# Editing an antibody Fv against a Brassica La-type domain

The surface covered by this antibody was a mostly helical face, with exposed phenylalanines and aliphatic side chains bordered by acidic residues and an arginine on a neighboring strand. It belonged to an HTH La-type RNA-binding domain-containing protein from Brassica.

Target sequence: MTVSDFSDIPHLRRLALVSDLSSRIVSQIEYYFSDENLVSDDYLKSLMDNQGWVDVFFIAEFRRIKALTDDIDLILRSMGSSTTVEVQVLRLRKRHGWERWILP

Starting Fv: VH: QVQLVQSGAEVRKPGASTKVSCKASGYTDKKYFIHWVRQAPGQGLEWMGIIVHNVSFTTYAQKLQGRVTMTRDTSTSTVYMELSSLRSEDTAVYYCARAELIKPRGLSGAKYWGQGTLVTVSS VL: QSVLTQPSSVSGTPGQRVTISCSGSSSKLGSYNINWYQQLPGTAPKLLIYGNNKRPSGVPDRFSGSKSGTSASLAISGLQSEDEADYYCAASDSSTYTEVFGGGTKLTVL

Here is the predicted structure of the unmutated complex.
């Protein structure tokens, strides 16, 4: 199957574009919750509850996320595939080791 | 300032449905939680469920599962509560009420309340 | 039936301090935020206290809330005749976005 075969199926092109956007959303949010970022990101840490959860509405206001999408449902669905960030209803958390980052 | 304006009183027969609207006006940030709460005559407040304006999320009181549906129209800042298979026990004033997220956790209490909508179920 | 228990009524005289209790199981109340509402006859509820002990702007500081273990309290100091109303506690479960009201307390000012 060639690239030209896909050009004749517009809904497949749209599905591919959405999948690429989802991957970028996941990568960006996984970076936010990485140890590399959290060591210096006092603002994100201030948004965590005592179990490490951050409401998606706060994440959606981040400049790099707004540049990708303002669709909260897309953010939540995309993060379902993450191995380093977990989703509960409307909240996101670093999947492993979130306890280290809870501010006193 | 935020105001919540509800649709007018209704009279329904048992077995029918009712659909109550709640329109937000004033400043809204489009990221808010709307509770629906009802109060039968002479009784206390009963939580019915919650709908979030800007995301596909609803949760209903277990007692009302299967009979209640909450929907929204983001273009008009309006949410709706529909209750089906009405019984006389559903006679109540129905309120919408807005809560907001609080940092770092949880919802505020509902600071903004609609005026209430009386739904009377009688044969 | 309500998971949160409130006394059905309390009374006081002008100038007194009264408290209204709100209790539930430790698994319910201990992890939840407690809100308090006042309802004057024929009106919608008004938020008095949120987040266990915080007052929204416009609520007098003679209203205060506290939570300890499986119990919460609303305290009203300097009781006034206009405080005669029904009072409800509500437990908010932020993990499921659900809420439950107590049965309500009728406050009578003698």
């Amino acid at each position: 199957m060639t690239v030209s075969d896909f050009s004749d199926i517009p809904h497949l092109r749209r599905l591919a574009l959405v999948s690429d956007l989802s991957s970028r959303i996941v990568s960006q949010i996984e970076y936010y919750f990485s140890d590399e970022n959290l060591v210096s990101d006092d603002y994100l840490k201030s948004l965590m509850d005592n179990q490490g959860w951050v409401d998606v509405f706060f994440i959606a206001e981040f400049r790099r996320i707004k540049a990708l999408t303002d669709d909260i449902d897309l953010i939540l669905r995309s993060m379902g595939s993450s191995t380093t960030v977990e989703v509960q209803v409307l909240r996101l958390r670093k999947r492993h080791g979130w306890e280290r980052w809870i501010l006193p | 300032q935020v105001q919540l304006v509800q649709s007018g009183a209704e009279v329904r027969k048992p077995g029918a449905s009712t659909k109550v609207s709640c329109k937000a006006s004033g400043y809204t940030d489009k990221k808010y939680f709307i509770h629906w709460v009802r109060q039968a005559p002479g009784q206390g407040l009963e939580w019915m469920g919650i709908i979030v304006h800007n995301v596909s999320f609803t949760t209903y009181a277990q007692k009302l599962q299967g009979r209640v549906t909450m929907t929204r129209d983001t273009s008009t800042s309006t949410v709706y509560m529909e209750l089906s298979s009405l019984r006389s026990e559903d006679t109540a004033v129905y309120y919408c009420a807005r809560a907001e997220l609080i940092k770092p956790r949880g919802l505020s209490g509902a600071k903004y309340w609609g005026q209430g909508t009386l739904v009377t179920v009688s044969s | 039936q309500s998971v949160l228990t409130q006394p059905s009524s309390v009374s006081g005289t002008p100038g007194q301090r009264v408290t209204i209790s709100c209790s539930g199981s430790s698994s319910k109340l201990g992890s939840y935020n407690i809100n308090w509402y006042q309802q004057l006859p024929g009106t919608a509820p008004k938020l008095l206290i949120y987040g266990n002990n915080k007052r929204p702007s416009g609520v007098p500081d003679r209203f205060s809330g506290s939570k300890s273990g499986t119990s919460a309290s609303l305290a009203i100091s300097g009781l006034q005749s206009e405080d005669e109303a029904d009072y409800y506690c509500a437990a908010s479960d932020s993990s499921t976005y659900t809420e439950v009201f107590g049965g309500g307390t009728k406050l009578t000012v003698l």

Every structure here was computed, and every verdict on binding came from a prediction about the interface, not a measurement. Numbering runs sequentially along each chain. Each design was made from the best one so far, called the template.

## 1. Light S95Q

Light S95, in CDR-L3, only grazed target R91. With glutamine there, predicted affinity was essentially unchanged, and the template was kept. The longer side chain brushed target Q88 as well as R91, probably too lightly to matter.

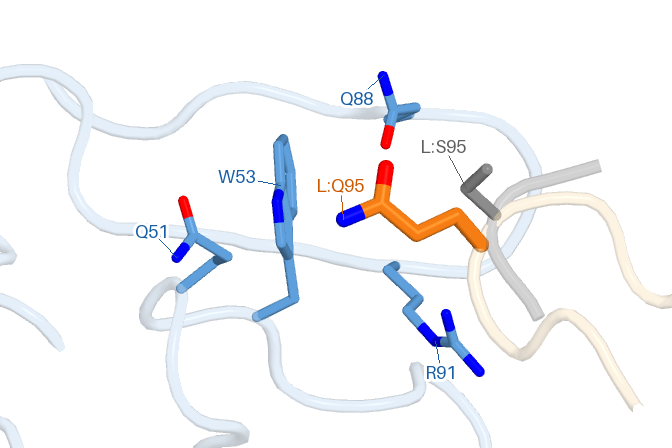
Light S95Q near target Q88 and R91, with the old side chain gray, the new one orange and target residues blue. Only one of the repeated predictions is pictured each time, with dashes for its possible hydrogen bonds; some don't hold up in repeat predictions, and the text doesn't count them.

## 2. Heavy F57K

Heavy F57, in CDR-H2, rested against target V89 and L90. The lysine design was a poorer predicted binder and was dropped. It could not be placed reliably, so the reason is a guess, but a charged side chain would be an awkward partner for two aliphatic residues.

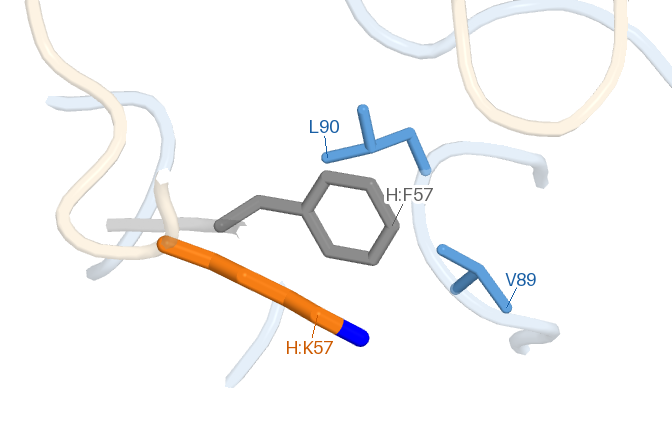
Heavy F57K beside target V89 and L90.

## 3. Heavy V55S

This edit put a hydroxyl where a CDR-H2 valine had touched target F57, I72, D73 and L90. The design was predicted to bind about as well, and the template stood. Serine stayed against target I72 and hydrogen-bonded to D73, which may have offset the lost packing.

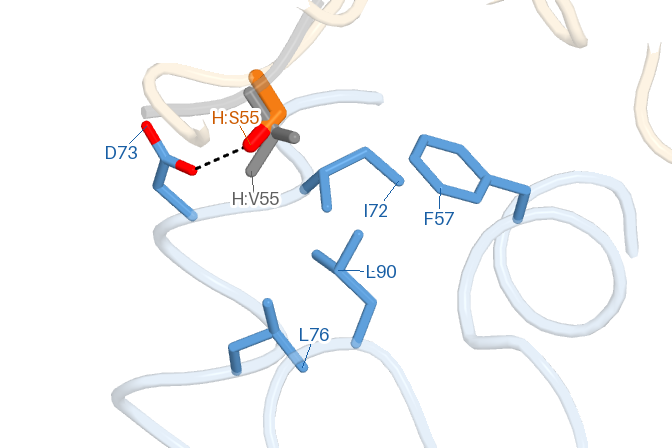
Heavy V55S among target F57, I72, D73 and L90.

## 4. Heavy R105L

Heavy R105, in CDR-H3, lay against target D49. Swapping it for leucine brought neither a predicted gain nor a loss, so the edit was not kept. Leucine found no lasting contact, suggesting that the arginine had contributed little overall despite its acidic neighbor.

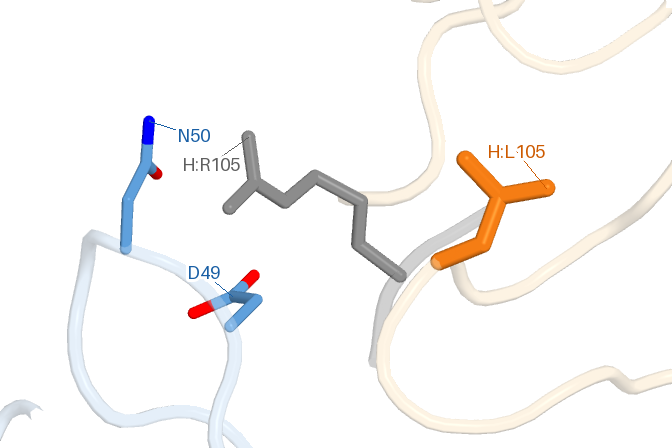
Heavy R105L near target D49 and N50.

## 5. Light S94Q

Light S94, in CDR-L3, held target R91 through a backbone hydrogen bond. Glutamine left predicted affinity about level, and serine stayed. The bond survived, as one might expect of a main-chain interaction, although light Y97 no longer leaned on target R91.

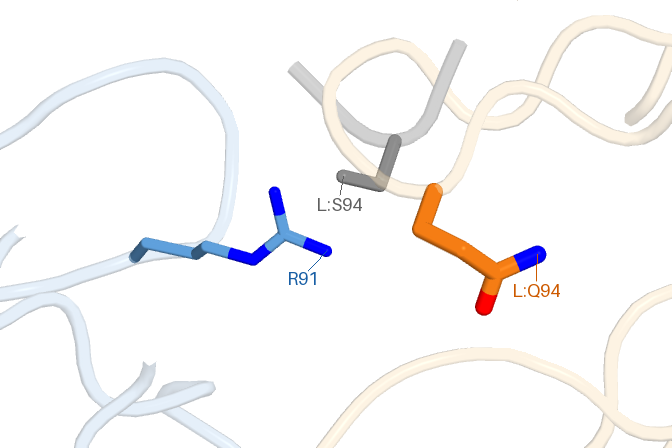
Light S94Q beside target R91.

## 6. Light S94T

The same serine, bonded to target R91, was next changed to threonine. By the model, this design was about as likely to bind as the template, which was retained. The backbone bond persisted, so a branched side chain apparently fitted without adding anything.

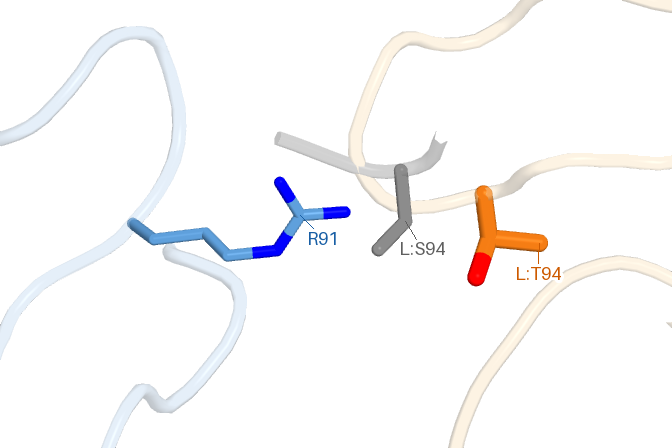
Light S94T beside target R91.

## 7. Heavy R105G

Glycine removed the heavy R105 side chain that had met target D49. Predicted affinity increased, and this design became the template. Heavy G105 only skimmed target L47 and D55, but neighboring heavy G106 gained a backbone hydrogen bond to target D55. Elsewhere, heavy V55 left target L90. Since leucine had not helped, the likely benefit was glycine's small size or backbone freedom, more than removal of the charge.

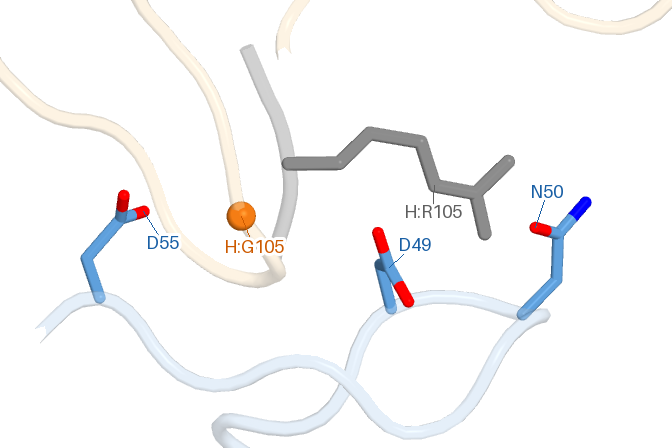
Heavy R105G with target D49, N50 and D55.

## 8. Heavy I102P

Heavy I102, in CDR-H3, made only glancing contact with target F58. Proline gave a predicted loss and was discarded. It sat loosely by target D55 and F58, while heavy K103 lost its hydrogen bond to target Y43 and its packing against F58. Heavy S56 also lost a bond to target D73. Proline's constrained backbone may have displaced its more useful neighbor.

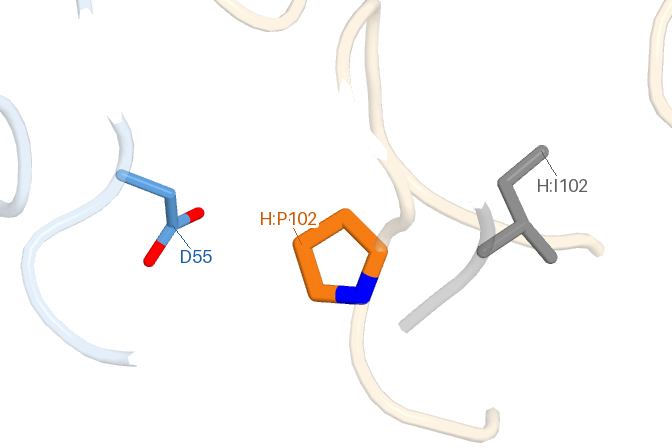
Heavy I102P near target D55, with the old binder laid onto the new pose.

## 9. Heavy V52Y

Heavy V52, in CDR-H2, touched target F57. With tyrosine in its place, the design was predicted to bind better and took over as template. The new side chain kept that contact and reached target E61, both packing against it and forming a hydrogen bond.

The pose shifted, bringing heavy K31 and N54 against target E61, with a hydrogen bond from N54. Heavy V55 came off target F57, and heavy S56 gave up its bonds to target D73. The new network around target E61 apparently outweighed those losses.

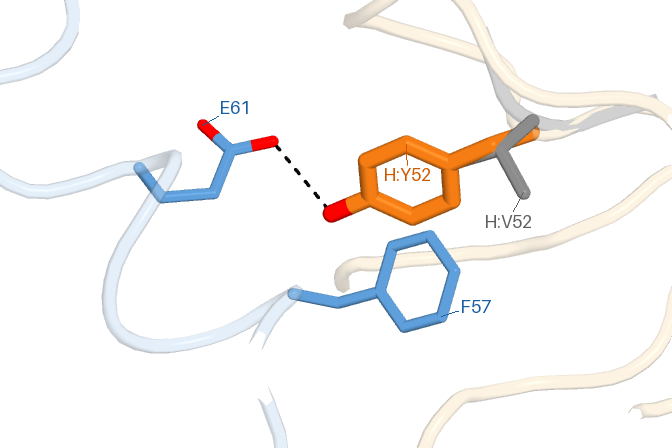
Heavy V52Y with target F57 and E61, the old binder superimposed on the new pose.

## 10. Heavy L101Y

Heavy L101, in CDR-H3, spanned target F57 and F58. Predicted affinity decreased with tyrosine, so leucine stayed. The ring touched only target F58, and heavy V55 lost contact with target D70 and I72. Heavy K31 gained polar contacts, including a salt bridge to target E61, but these seemingly could not compensate for a poorer hydrophobic fit.

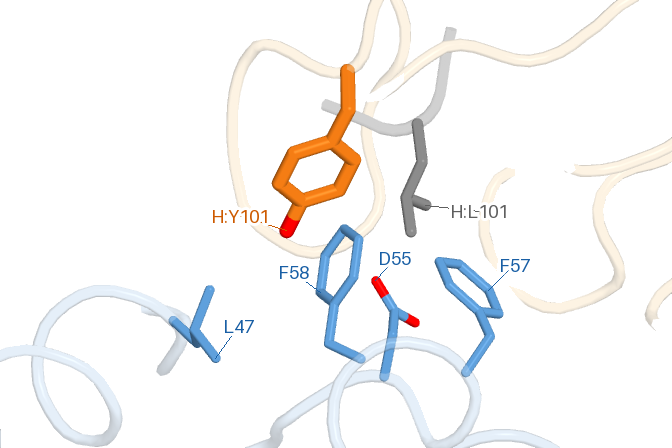
Heavy L101Y among target L47, D55, F57 and F58.

## 11. Heavy Y52A

This edit cut back the tyrosine that bridged target F57 and E61. The result was a poorer predicted binder, and the template held. Alanine made no stable contact, the pose moved, and heavy K31 and N54 lost contacts with target E61. Despite fresh packing elsewhere, the tyrosine seemed necessary to hold the more favorable arrangement.

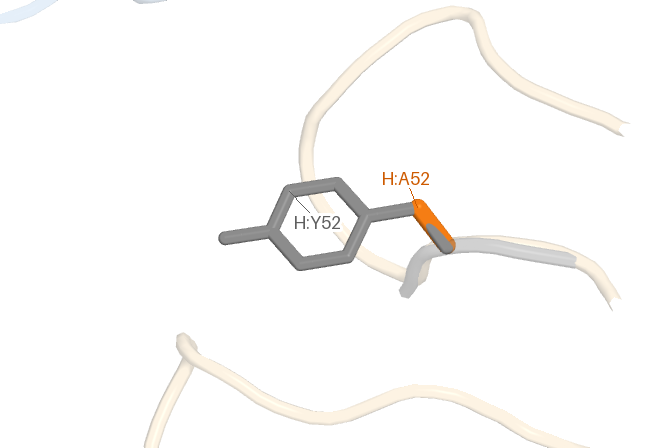
Heavy Y52A, with the old binder laid onto the new pose and no target residue close enough to draw.

## 12. Light S94D

Aspartate replaced the serine whose backbone bonded to target R91. The predicted loss was large, and the edit was rejected. Rather than forming a salt bridge, light D94 hardly reached the arginine, and the backbone bond was gone. Light Y97 also lost packing with target D55, as did heavy F57 with target I72. These losses may explain the outcome in this template, though why aspartate caused them was unclear.

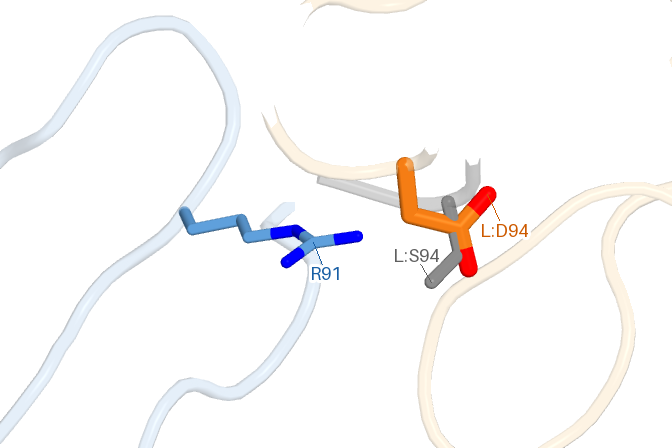
Light S94D near target R91, with the old binder overlaid on the new pose.

## 13. Heavy F33Y

Heavy F33, in CDR-H1, sat against target F57, and the edit added a hydroxyl to its ring. By the model, the design was far less likely to bind, so it was set aside. Tyrosine had no steady partner, and the pose shifted. Heavy S56 regained its bonds to target D73, while heavy Y52 and N54 lost theirs to target E61. The hydroxyl probably could not be accommodated in this nonpolar contact.

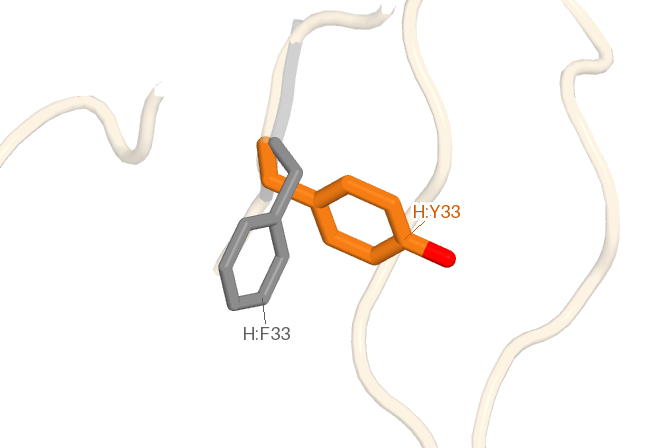
Heavy F33Y, with the old binder superimposed on the new pose and no target residue near enough to show.

## 14. Heavy N54S

Heavy N54, in CDR-H2, hydrogen-bonded to target E61 and K66 and also pressed against E61. Serine produced a predicted gain and was carried forward. It kept both bonds, while heavy V55 gained packing against target A60. The shorter side chain may have let the loop settle closer to the helix.

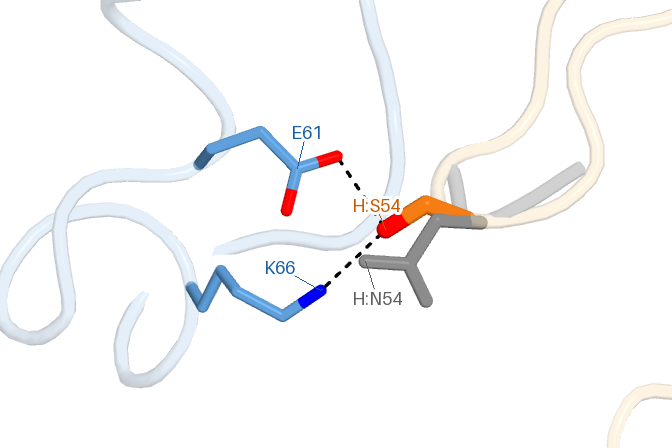
Heavy N54S with target E61 and K66.

## 15. Light S94D

Light S94, still bonded through its backbone to target R91, was changed to aspartate in the updated template. This time predicted affinity was about the same, and serine was retained. The backbone bond held, although heavy G106 lost its bond to target D55. The earlier penalty thus seemed to depend on the surrounding pose, not simply on the charge.

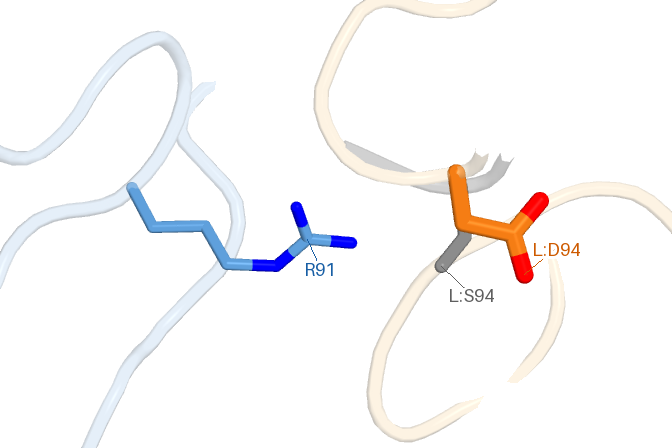
Light S94D beside target R91.

## 16. Heavy S54H

Histidine replaced the serine that linked target E61 and K66. This design was predicted to bind worse and was not kept. The ring lay against target E61 but made neither hydrogen bond, probably being too bulky to align with both partners.

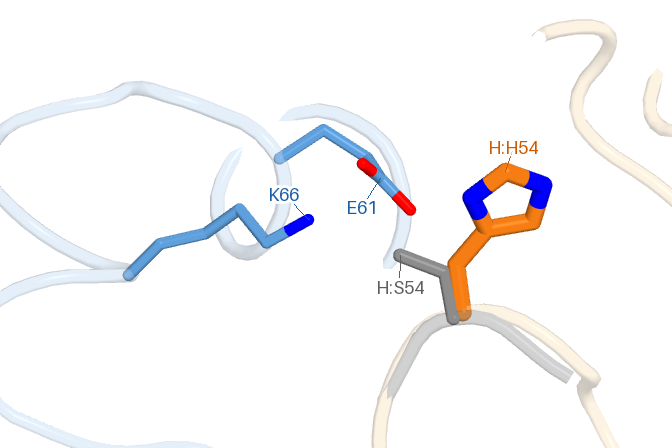
Heavy S54H with target E61 and K66.

## The best design and what the predictions favored

The best design combined heavy R105G, V52Y and N54S. It was a far better predicted binder than the starting Fv, with a confidently modelled interface.

Final Fv: VH: QVQLVQSGAEVRKPGASTKVSCKASGYTDKKYFIHWVRQAPGQGLEWMGIIYHSVSFTTYAQKLQGRVTMTRDTSTSTVYMELSSLRSEDTAVYYCARAELIKPGGLSGAKYWGQGTLVTVSS VL: QSVLTQPSSVSGTPGQRVTISCSGSSSKLGSYNINWYQQLPGTAPKLLIYGNNKRPSGVPDRFSGSKSGTSASLAISGLQSEDEADYYCAASDSSTYTEVFGGGTKLTVL

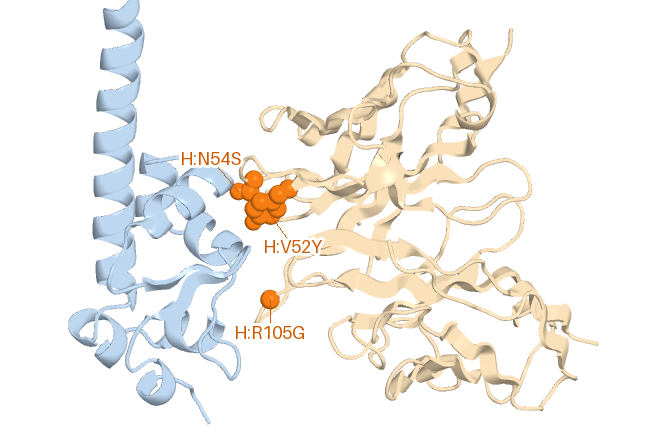
The final complex, with the target pale blue, the binder pale orange and side chains that differ from the start as orange spheres.

The predictions favored a hydrophobic cluster around target F57, built from aromatic rings at heavy F33, Y52 and F57 and light Y97, together with the aliphatic heavy L101. Heavy V55 extended the packing to target A60 and I72, and heavy K103 to target L47 and F58.

Around that cluster, they favored well-placed polar contacts: tyrosine at heavy 52 to reach target E61, a small hydrogen-bonding residue at heavy 54 for target E61 and K66, and glycine at heavy 105, next to a backbone bond to target D55. Heavy framework R72 added a salt bridge to target D70. Light 94 tolerated several side chains, provided its backbone bond to target R91 survived.

The changes to avoid, by the model, were lysine at heavy 57, tyrosine at heavy 33 or 101, proline at heavy 102, a small side chain at heavy 52 and a bulky histidine at heavy 54. Aspartate at light 94 was a risk with no predicted benefit.